Minibinder design against a sigma-70 region 4 domain protein

The target was an RNA polymerase sigma-70 region 4 domain-containing protein, possibly represented here by just one of its domains. The site was a largely helical surface, mostly in its N-terminal half, that mixed hydrophobic and charged side chains. Everything said here about structures and binding came from computation, and none of it was measured.

Target sequence: MDFRQRLEELHTIGLLMASFEAELKKDRQLCSSLPSALANVEQAHLKRIEELQGQQQAMLDLISKLDNPTYRRLLLERYQNGRGWKEVADLIGYSLSNTYRLHKKALERLENINEQEAS

Starting binder sequence: MSKKVKKLAEELKKEYKKDPGSDLSQLLYSSMELSLELYEKAKTPKEKKVVIRILKSAIRVYKKALKEGKLTPIVRKQMKILIKMLETIIKELK

The predicted pose of the binder on its target:
Amino acid sequence: MDFRQRLEELHTIGLLMASFEAELKKDRQLCSSLPSALANVEQAHLKRIEELQGQQQAMLDLISKLDNPTYRRLLLERYQNGRGWKEVADLIGYSLSNTYRLHKKALERLENINEQEAS
Amino acid sequence: MSKKVKKLAEELKKEYKKDPGSDLSQLLYSSMELSLELYEKAKTPKEKKVVIRILKSAIRVYKKALKEGKLTPIVRKQMKILIKMLETIIKELK
């Protein structure tokens, strides 16, 4: 799995998980009456969702290990909250040009931490 | 499984091969497999009604992601194919 691709999908995966949780809450009683063959299929789907939640949480935990609070906020606003670059720049208090430069540095630092922890 | 559903499933499989490392692509592929198994195993009218509700819920989730999510062209196409497949299964179960 590509580390950068997982980071870029973080917002949309979060949206999907929240949406599935909302739908599951509405359908809980209906699903509890499923025959065992259909229940087993639904359980496999729930397990896949839980695996994605774990992967997302691992990425958020990795971002939390950045020692630079500006890097942390930049990455969270960009990738967790899905904000555009101009909005990210306004939120962290830098020009758009400097925000792109900080983004590059933040990613380099995060990738180094990820490589150290994978070993 | 109907010929139309089988064709849509093959189309989704082709698009999946273009980006197999994406977490989103893997989720959509797994959702296809789940939906096909539910379609195959639903026999009684009660079971079919439950499956239809589950698939309608999934369609709402994916349509929201198309509108609000950040999707690559490949993943967007996969999601559209999946939605069409789910809609087709619902029509055939009715």

The binder was a 94-residue minibinder that faced the site mainly with helices 2 and 3 and the loop before helix 2. Each mutant was made from the working design, meaning the best one so far, and compared with it. All edits were in the binder.

Mutant 1. Val50 to Ile left predicted binding about the same. In helix 3, the valine had rested against target Leu30 and Leu34, while the isoleucine kept only the contact with Leu34. The extra carbon preserved the hydrophobic character of the position but found no new partner, and the edit was not kept.

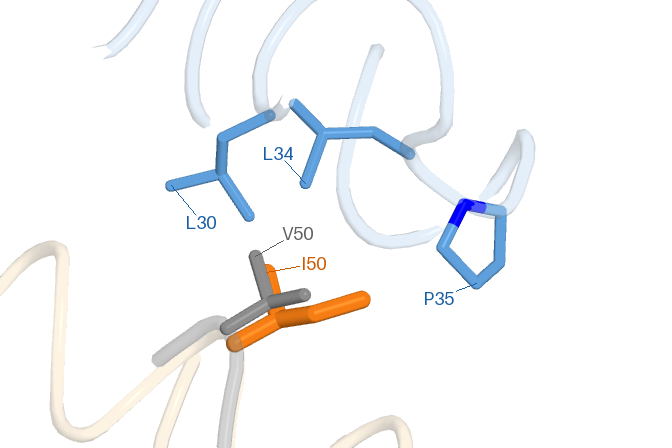
Val50 to Ile near target Leu30, Leu34 and Pro35, with the old side chain in gray, the new one in orange and target residues in blue. These views use one predicted model apiece and draw its polar contacts as dashes; the text goes by what most predictions agree on, which may be fewer bonds.

Mutant 2. Ser57 to Gly made no real difference to computed binding. This helix 3 serine had hydrogen bonded to target Glu23 and Asp27, whereas glycine only grazed Glu23. Elsewhere, binder Leu34 gained a contact with target Ala44. The hydrogen bonds seemed dispensable, perhaps because water can satisfy acidic groups about as well as a serine can. Ser57 stayed.

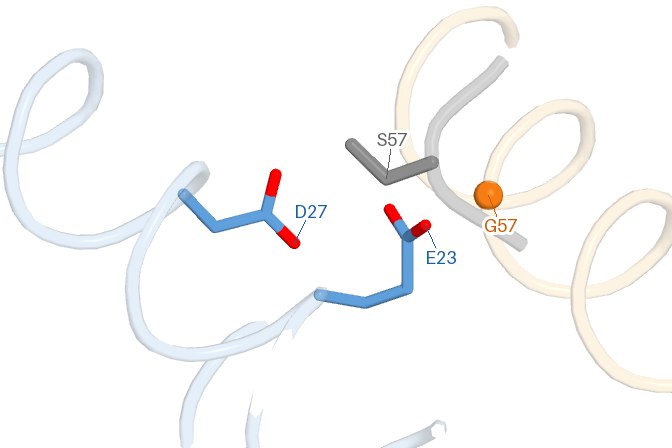
Ser57 to Gly beside target Glu23 and Asp27.

Mutant 3. With Arg53 to Tyr, Tyr62 to Ile and Ala65 to Trp, the binder was predicted to bind far worse. In the working design, these helix 3 residues had touched target Leu30 (Arg53), Leu16 and Phe20 (Tyr62), and Leu16 (Ala65). The mutant could not be placed reliably on the target, so its contacts offered no explanation. Crowding by the large tryptophan was one possibility, but no single edit could be blamed.

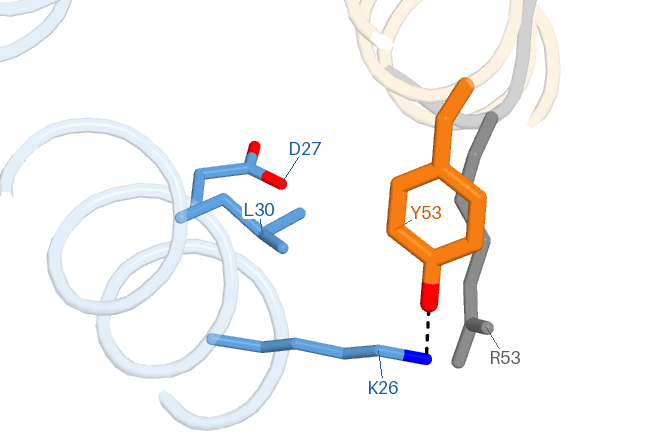
Arg53 to Tyr near target Lys26, Asp27 and Leu30.

Mutant 4. Computed binding went down with Ser22 to Gln. From the loop before helix 2, the serine had hydrogen bonded to target Glu9. The longer glutamine bonded to target Gln5 instead. Binder Asp19 lost its own bond to Gln5, and binder Asp23 lost its backbone bond to Glu9. Despite a few new contacts elsewhere, the result suggested that a short hydroxyl side chain was better suited to holding this loop against Glu9.

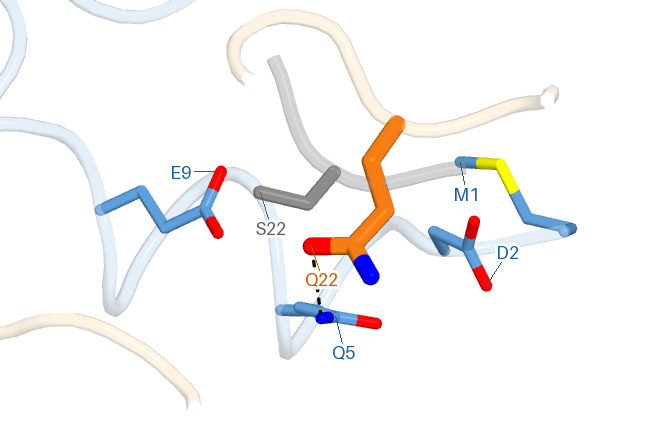
Ser22 to Gln with target Met1, Asp2, Gln5 and Glu9.

Mutant 5. The combination of Leu34 to Ala, Lys41 to Met and Arg60 to Gln was computed to be unfavorable. In helix 2, alanine gave up most of the leucine's contact with target Val41 and His45, while methionine lay more closely than lysine against target Ala37, Leu38 and Val41. In helix 3, Gln60 lost the salt bridge to target Glu23. The added packing apparently did not offset the losses, whose separate costs were unknown.

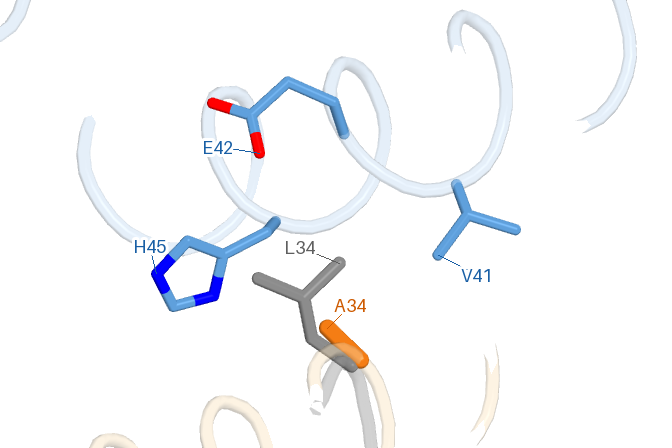
Leu34 to Ala facing target Val41, Glu42 and His45.

Mutant 6. Predicted binding was much weaker with Glu37 to Phe, Leu38 to Met and Leu71 to Thr. In helix 2, Phe37 extended its contact from target Val41 to Ala37 and Leu38, and Met38 kept the leucine's partners. Thr71, in a loop, still touched target Thr12. Binder Glu47 and Val51 did lose contact with target Leu38, but the contacts did not readily account for so large a drop.

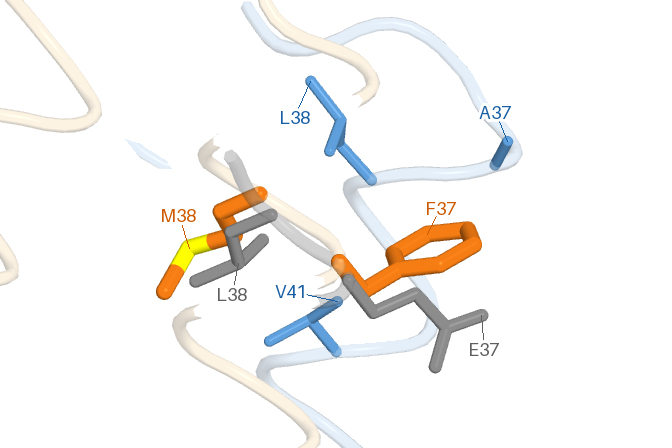
Leu38 to Met and Glu37 to Phe against target Ala37, Leu38 and Val41.

Mutant 7. Carrying Asp19 to Asn, Gly21 to Asn and Leu27 to Phe, this mutant was predicted to bind better. In helix 2, Leu27 had reached only target Leu52, whereas the phenylalanine ring also met target Phe20, Arg48 and Ile49. In the preceding loop, Asn21 settled against target Met1, and Asn19 lost the aspartate's hydrogen bond to target Gln5. Fuller occupation of a mostly hydrophobic pocket was a plausible reason for the gain, though Phe27 was not tested alone. All three edits entered the working design.

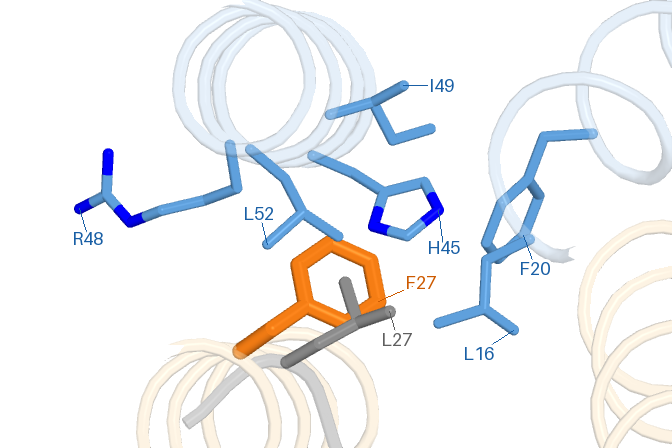
Leu27 to Phe among target Leu16, Phe20, His45, Arg48, Ile49 and Leu52.

Mutant 8. Leu24 to Lys, Leu38 to Asn and Arg60 to Gln sent computed binding sharply down. Leu24, in helix 2, had nestled against target Glu9, Thr12 and Ile13. Binder Leu38 had touched target Leu38 and Val41, and Arg60 had paired with target Glu23. No dependable arrangement of the complex emerged. Putting polar groups in place of packed leucines while removing a salt bridge could have been costly in several ways.

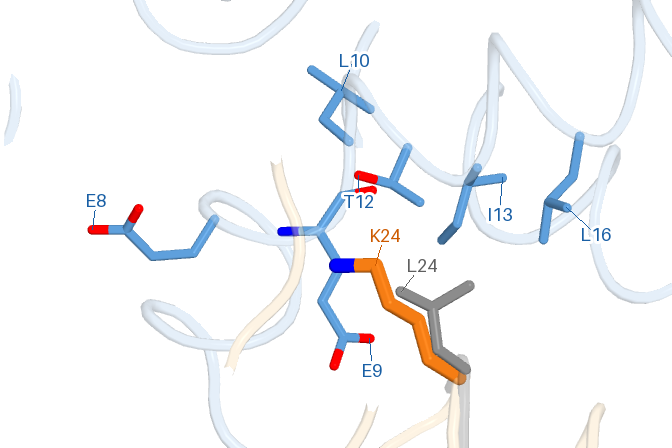
Leu24 to Lys, superimposed on the working design's pose, near target Glu9, Thr12, Ile13 and Leu16.

Mutant 9. Together, Leu24 to Tyr, Arg60 to Asn and Lys64 to Thr were computed to be strongly unfavorable. The edits replaced the leucine beside target Thr12 and Ile13, the arginine paired with target Glu23, and a helix 3 lysine that had leaned on target Leu15. The binder's placement was again too uncertain to interpret. Changes at binder positions 24 and 60 were shared with mutant 8, which cast suspicion on both without separating them.

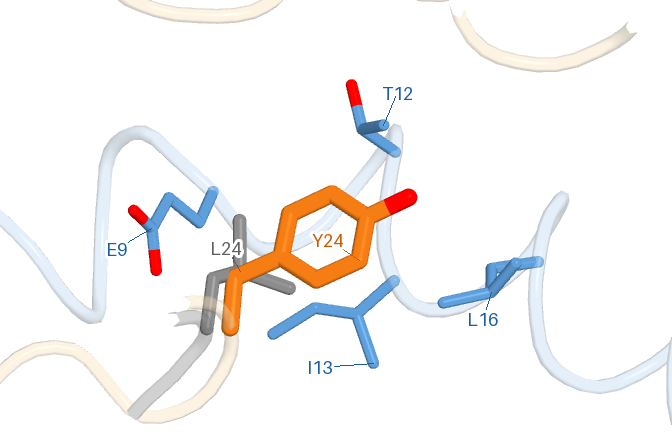
Leu24 to Tyr near target Glu9, Thr12, Ile13 and Leu16.

Mutant 10. After Asn21 to Ile, predicted binding was essentially unchanged. The loop residue traded its contact with target Met1 for one with Asp2, and binder Val61 picked up target Leu16. This spot by the target's N-terminus seemed to accept a polar or a hydrophobic side chain. Asn21 was retained.

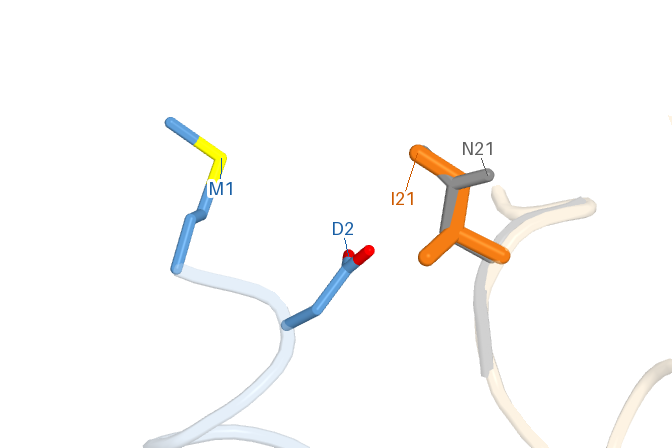
Asn21 to Ile next to target Met1 and Asp2.

Mutant 11. Computed binding held level with Gln26 to Ile. In the working design this helix 2 glutamine only brushed target Met1, and the isoleucine had no consistent partner on the target. A more hydrophobic side chain presumably had nothing to bury itself against here, and the edit was dropped.

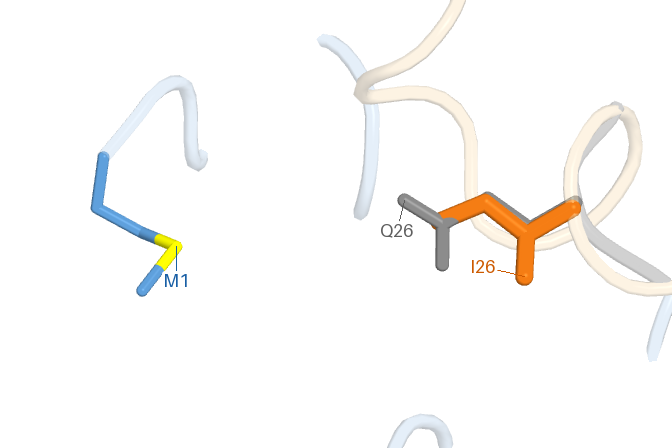
Gln26 to Ile near target Met1.

Mutant 12. Asn19 to His, Val61 to Ile and Val75 to Pro were computed to be neutral as a set. In helix 3, Ile61 kept the valine's contacts with target Ser19 and Phe20 and added Glu23. His19 lost a marginal contact with target Gln5, and Pro75, in helix 4, stayed at the fringe of the interface. Small gains and losses elsewhere may have canceled out. The working design stood.

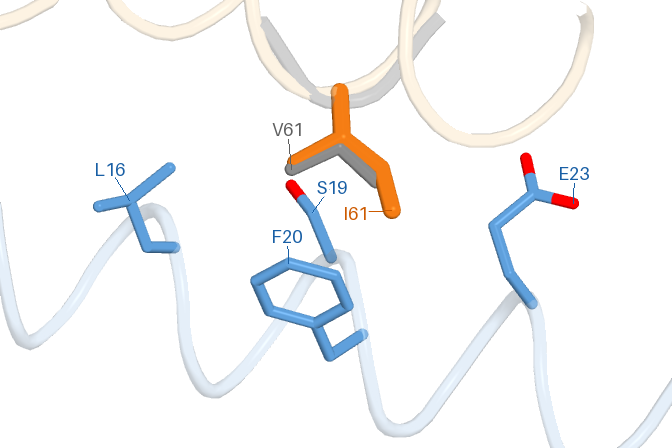
Val61 to Ile with target Leu16, Ser19, Phe20 and Glu23.

Mutant 13. Predicted binding was stronger with Ala58 to Gly. The alanine, in helix 3, had made no lasting contact, and the glycine only skimmed target Phe20 and Arg48, but the binder shifted on the target. Binder Phe27 gained target Leu16 and Glu51 while leaving Ile49, and binder Asp23 formed a backbone hydrogen bond with target Gln55. Binder Ser30 and Leu34 left target Arg48 and Val41, respectively. Removing the methyl group probably made room for a better overall fit. Gly58 joined the working design.

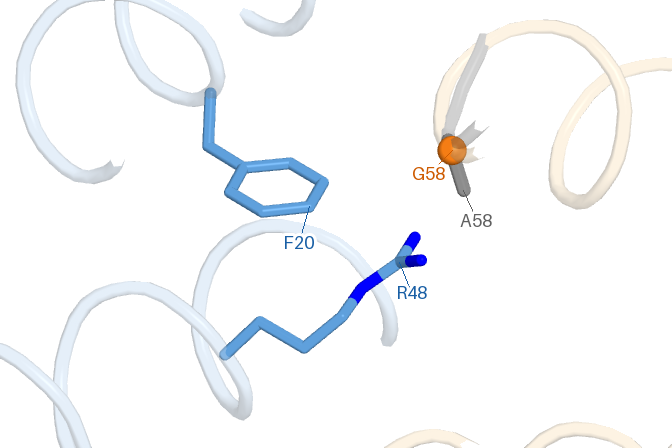
Ala58 to Gly near target Phe20 and Arg48, with the previous binder superimposed on the new pose.

Mutant 14. Leu24 to Tyr, this time alone, was predicted to bind much worse. The tyrosine kept the leucine's packing against target Glu9, Thr12 and Ile13, reached Leu16, and hydrogen bonded to the backbone of Thr12 and Ile13. However, the backbone bond to Glu9 was gone. A bulky side chain with a polar tip probably fitted this spot poorly despite its extra contacts, a reading consistent with mutants 8 and 9.

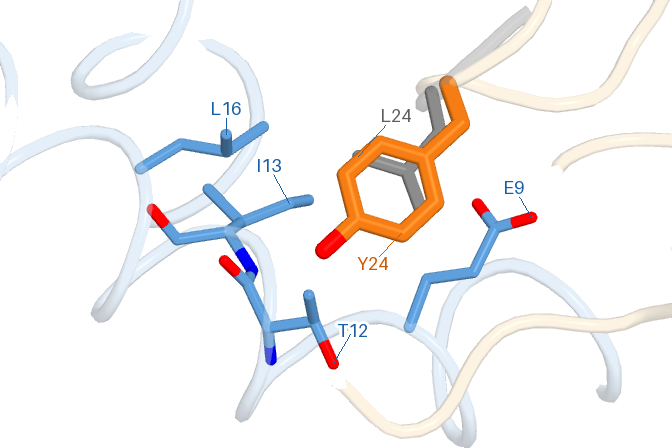
Leu24 to Tyr against target Glu9, Thr12, Ile13 and Leu16.

Mutant 15. Computed binding went down steeply with Ser22 to Val, Arg60 to Gln and Val61 to Leu. Val22 could not make the serine's hydrogen bond to target Glu9, and Gln60 lost the salt bridge to target Glu23, although Leu61 added target Leu16. The binder moved, and its Asp23 lost the backbone bonds to target Glu9 and Gln55. As in mutant 4, replacing Ser22 coincided with a looser hold on Glu9, but here the edits could not be disentangled.

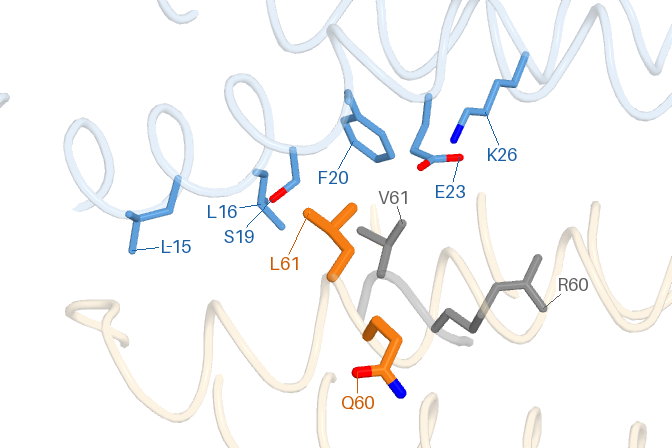
Val61 to Leu and Arg60 to Gln near target Leu16, Ser19, Phe20, Glu23 and Lys26.

Mutant 16. For Arg53 to Lys, Ser57 to Asp and Leu71 to Phe, predicted binding was far weaker. Arg53 had by now formed a salt bridge with target Asp27, which the lysine lost, sitting near the like-charged target Lys26 instead. Asp57 put a negative charge beside target Glu23 and Asp27. Phe71 made firmer contact with target Thr12, and the binder shifted. Since glycine had earlier been tolerated at position 57, charge repulsion was a likelier contributor than loss of the hydroxyl.

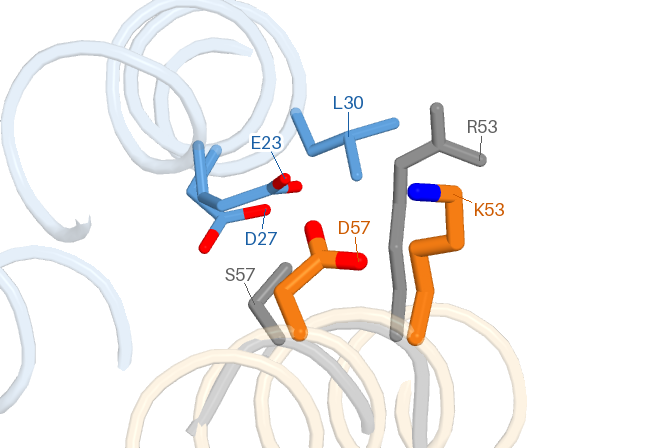
Arg53 to Lys and Ser57 to Asp near target Glu23, Asp27 and Leu30, with the previous binder superimposed on the new pose.

Mutant 17. The set of Asp23 to Thr, Phe27 to Arg and Arg53 to Tyr was computed to be highly unfavorable. Thr23, in helix 2, lost the salt bridge to target Arg6, and Tyr53 lost the one to target Asp27. Arg27 paired with target Glu51 but gave up the ring's contacts with target Leu16 and Phe20. The new charge pair seemed a poor exchange for the lost pairs and hydrophobic packing, though each edit's share was unresolved.

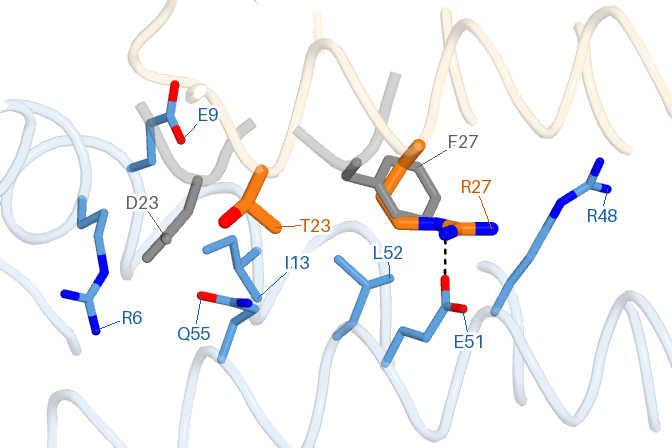
Asp23 to Thr and Phe27 to Arg among target Arg6, Glu9, Ile13, Arg48, Glu51, Leu52 and Gln55.

Mutant 18. Val50 to Ile, made on the current working design, was predicted to bind worse. The valine now lay against target Ala37, whereas the isoleucine met target Leu30, Pro35 and Leu38. The binder shifted, undoing the contacts that its Phe27 and Asp23 had gained with Gly58. An edit that had been harmless in mutant 1 thus appeared incompatible with the newer fit, and Val50 stayed.

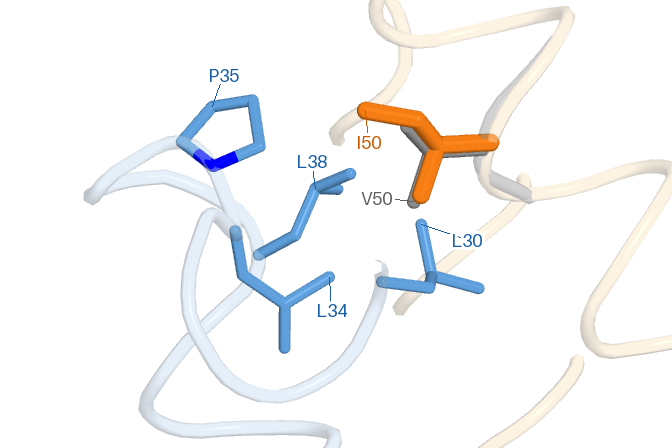
Val50 to Ile near target Leu30, Leu34, Pro35 and Leu38, with the previous binder superimposed on the new pose.

The best design overall was mutant 13, which carried Asp19 to Asn, Gly21 to Asn, Leu27 to Phe and Ala58 to Gly. It was predicted to bind far better than the starting design, and its interface was modelled with confidence.

Final binder sequence: MSKKVKKLAEELKKEYKKNPNSDLSQFLYSSMELSLELYEKAKTPKEKKVVIRILKSGIRVYKKALKEGKLTPIVRKQMKILIKMLETIIKELK

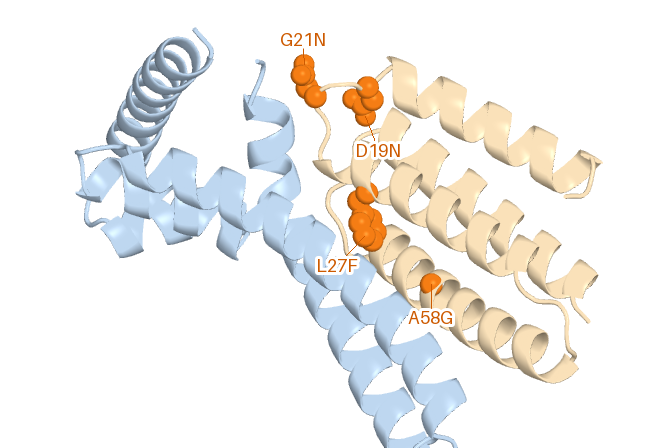
The final complex, with the target in pale blue, the binder in pale orange and side chains that differ from the start as orange spheres.

The predictions favored a hydrophobic center, with binder Leu24 against target Thr12 and Ile13 and an aromatic ring at binder position 27 among target Leu16, Phe20, Arg48 and Leu52. Binder Val61 and Tyr62 also covered target Phe20. Small residues suited helix 3, with glycine preferred at 58 and, in that setting, valine over isoleucine at 50.

Around this center, the favored design held target Glu9 through Ser22 and the backbone of residues 23 and 24. Its Asp23, Arg53 and Arg60 paired with target Arg6, Asp27 and Glu23, respectively, although these charges were only ever changed alongside other edits. Binder positions 21 and 26 were tolerant. The predictions argued against tyrosine at binder position 24 and glutamine at 22 and, less directly, against lysine at 24, arginine at 27 and an acid at 57. Extra contacts alone were a poor guide, since several mutants gained them while losing the hold on Glu9 or the overall fit.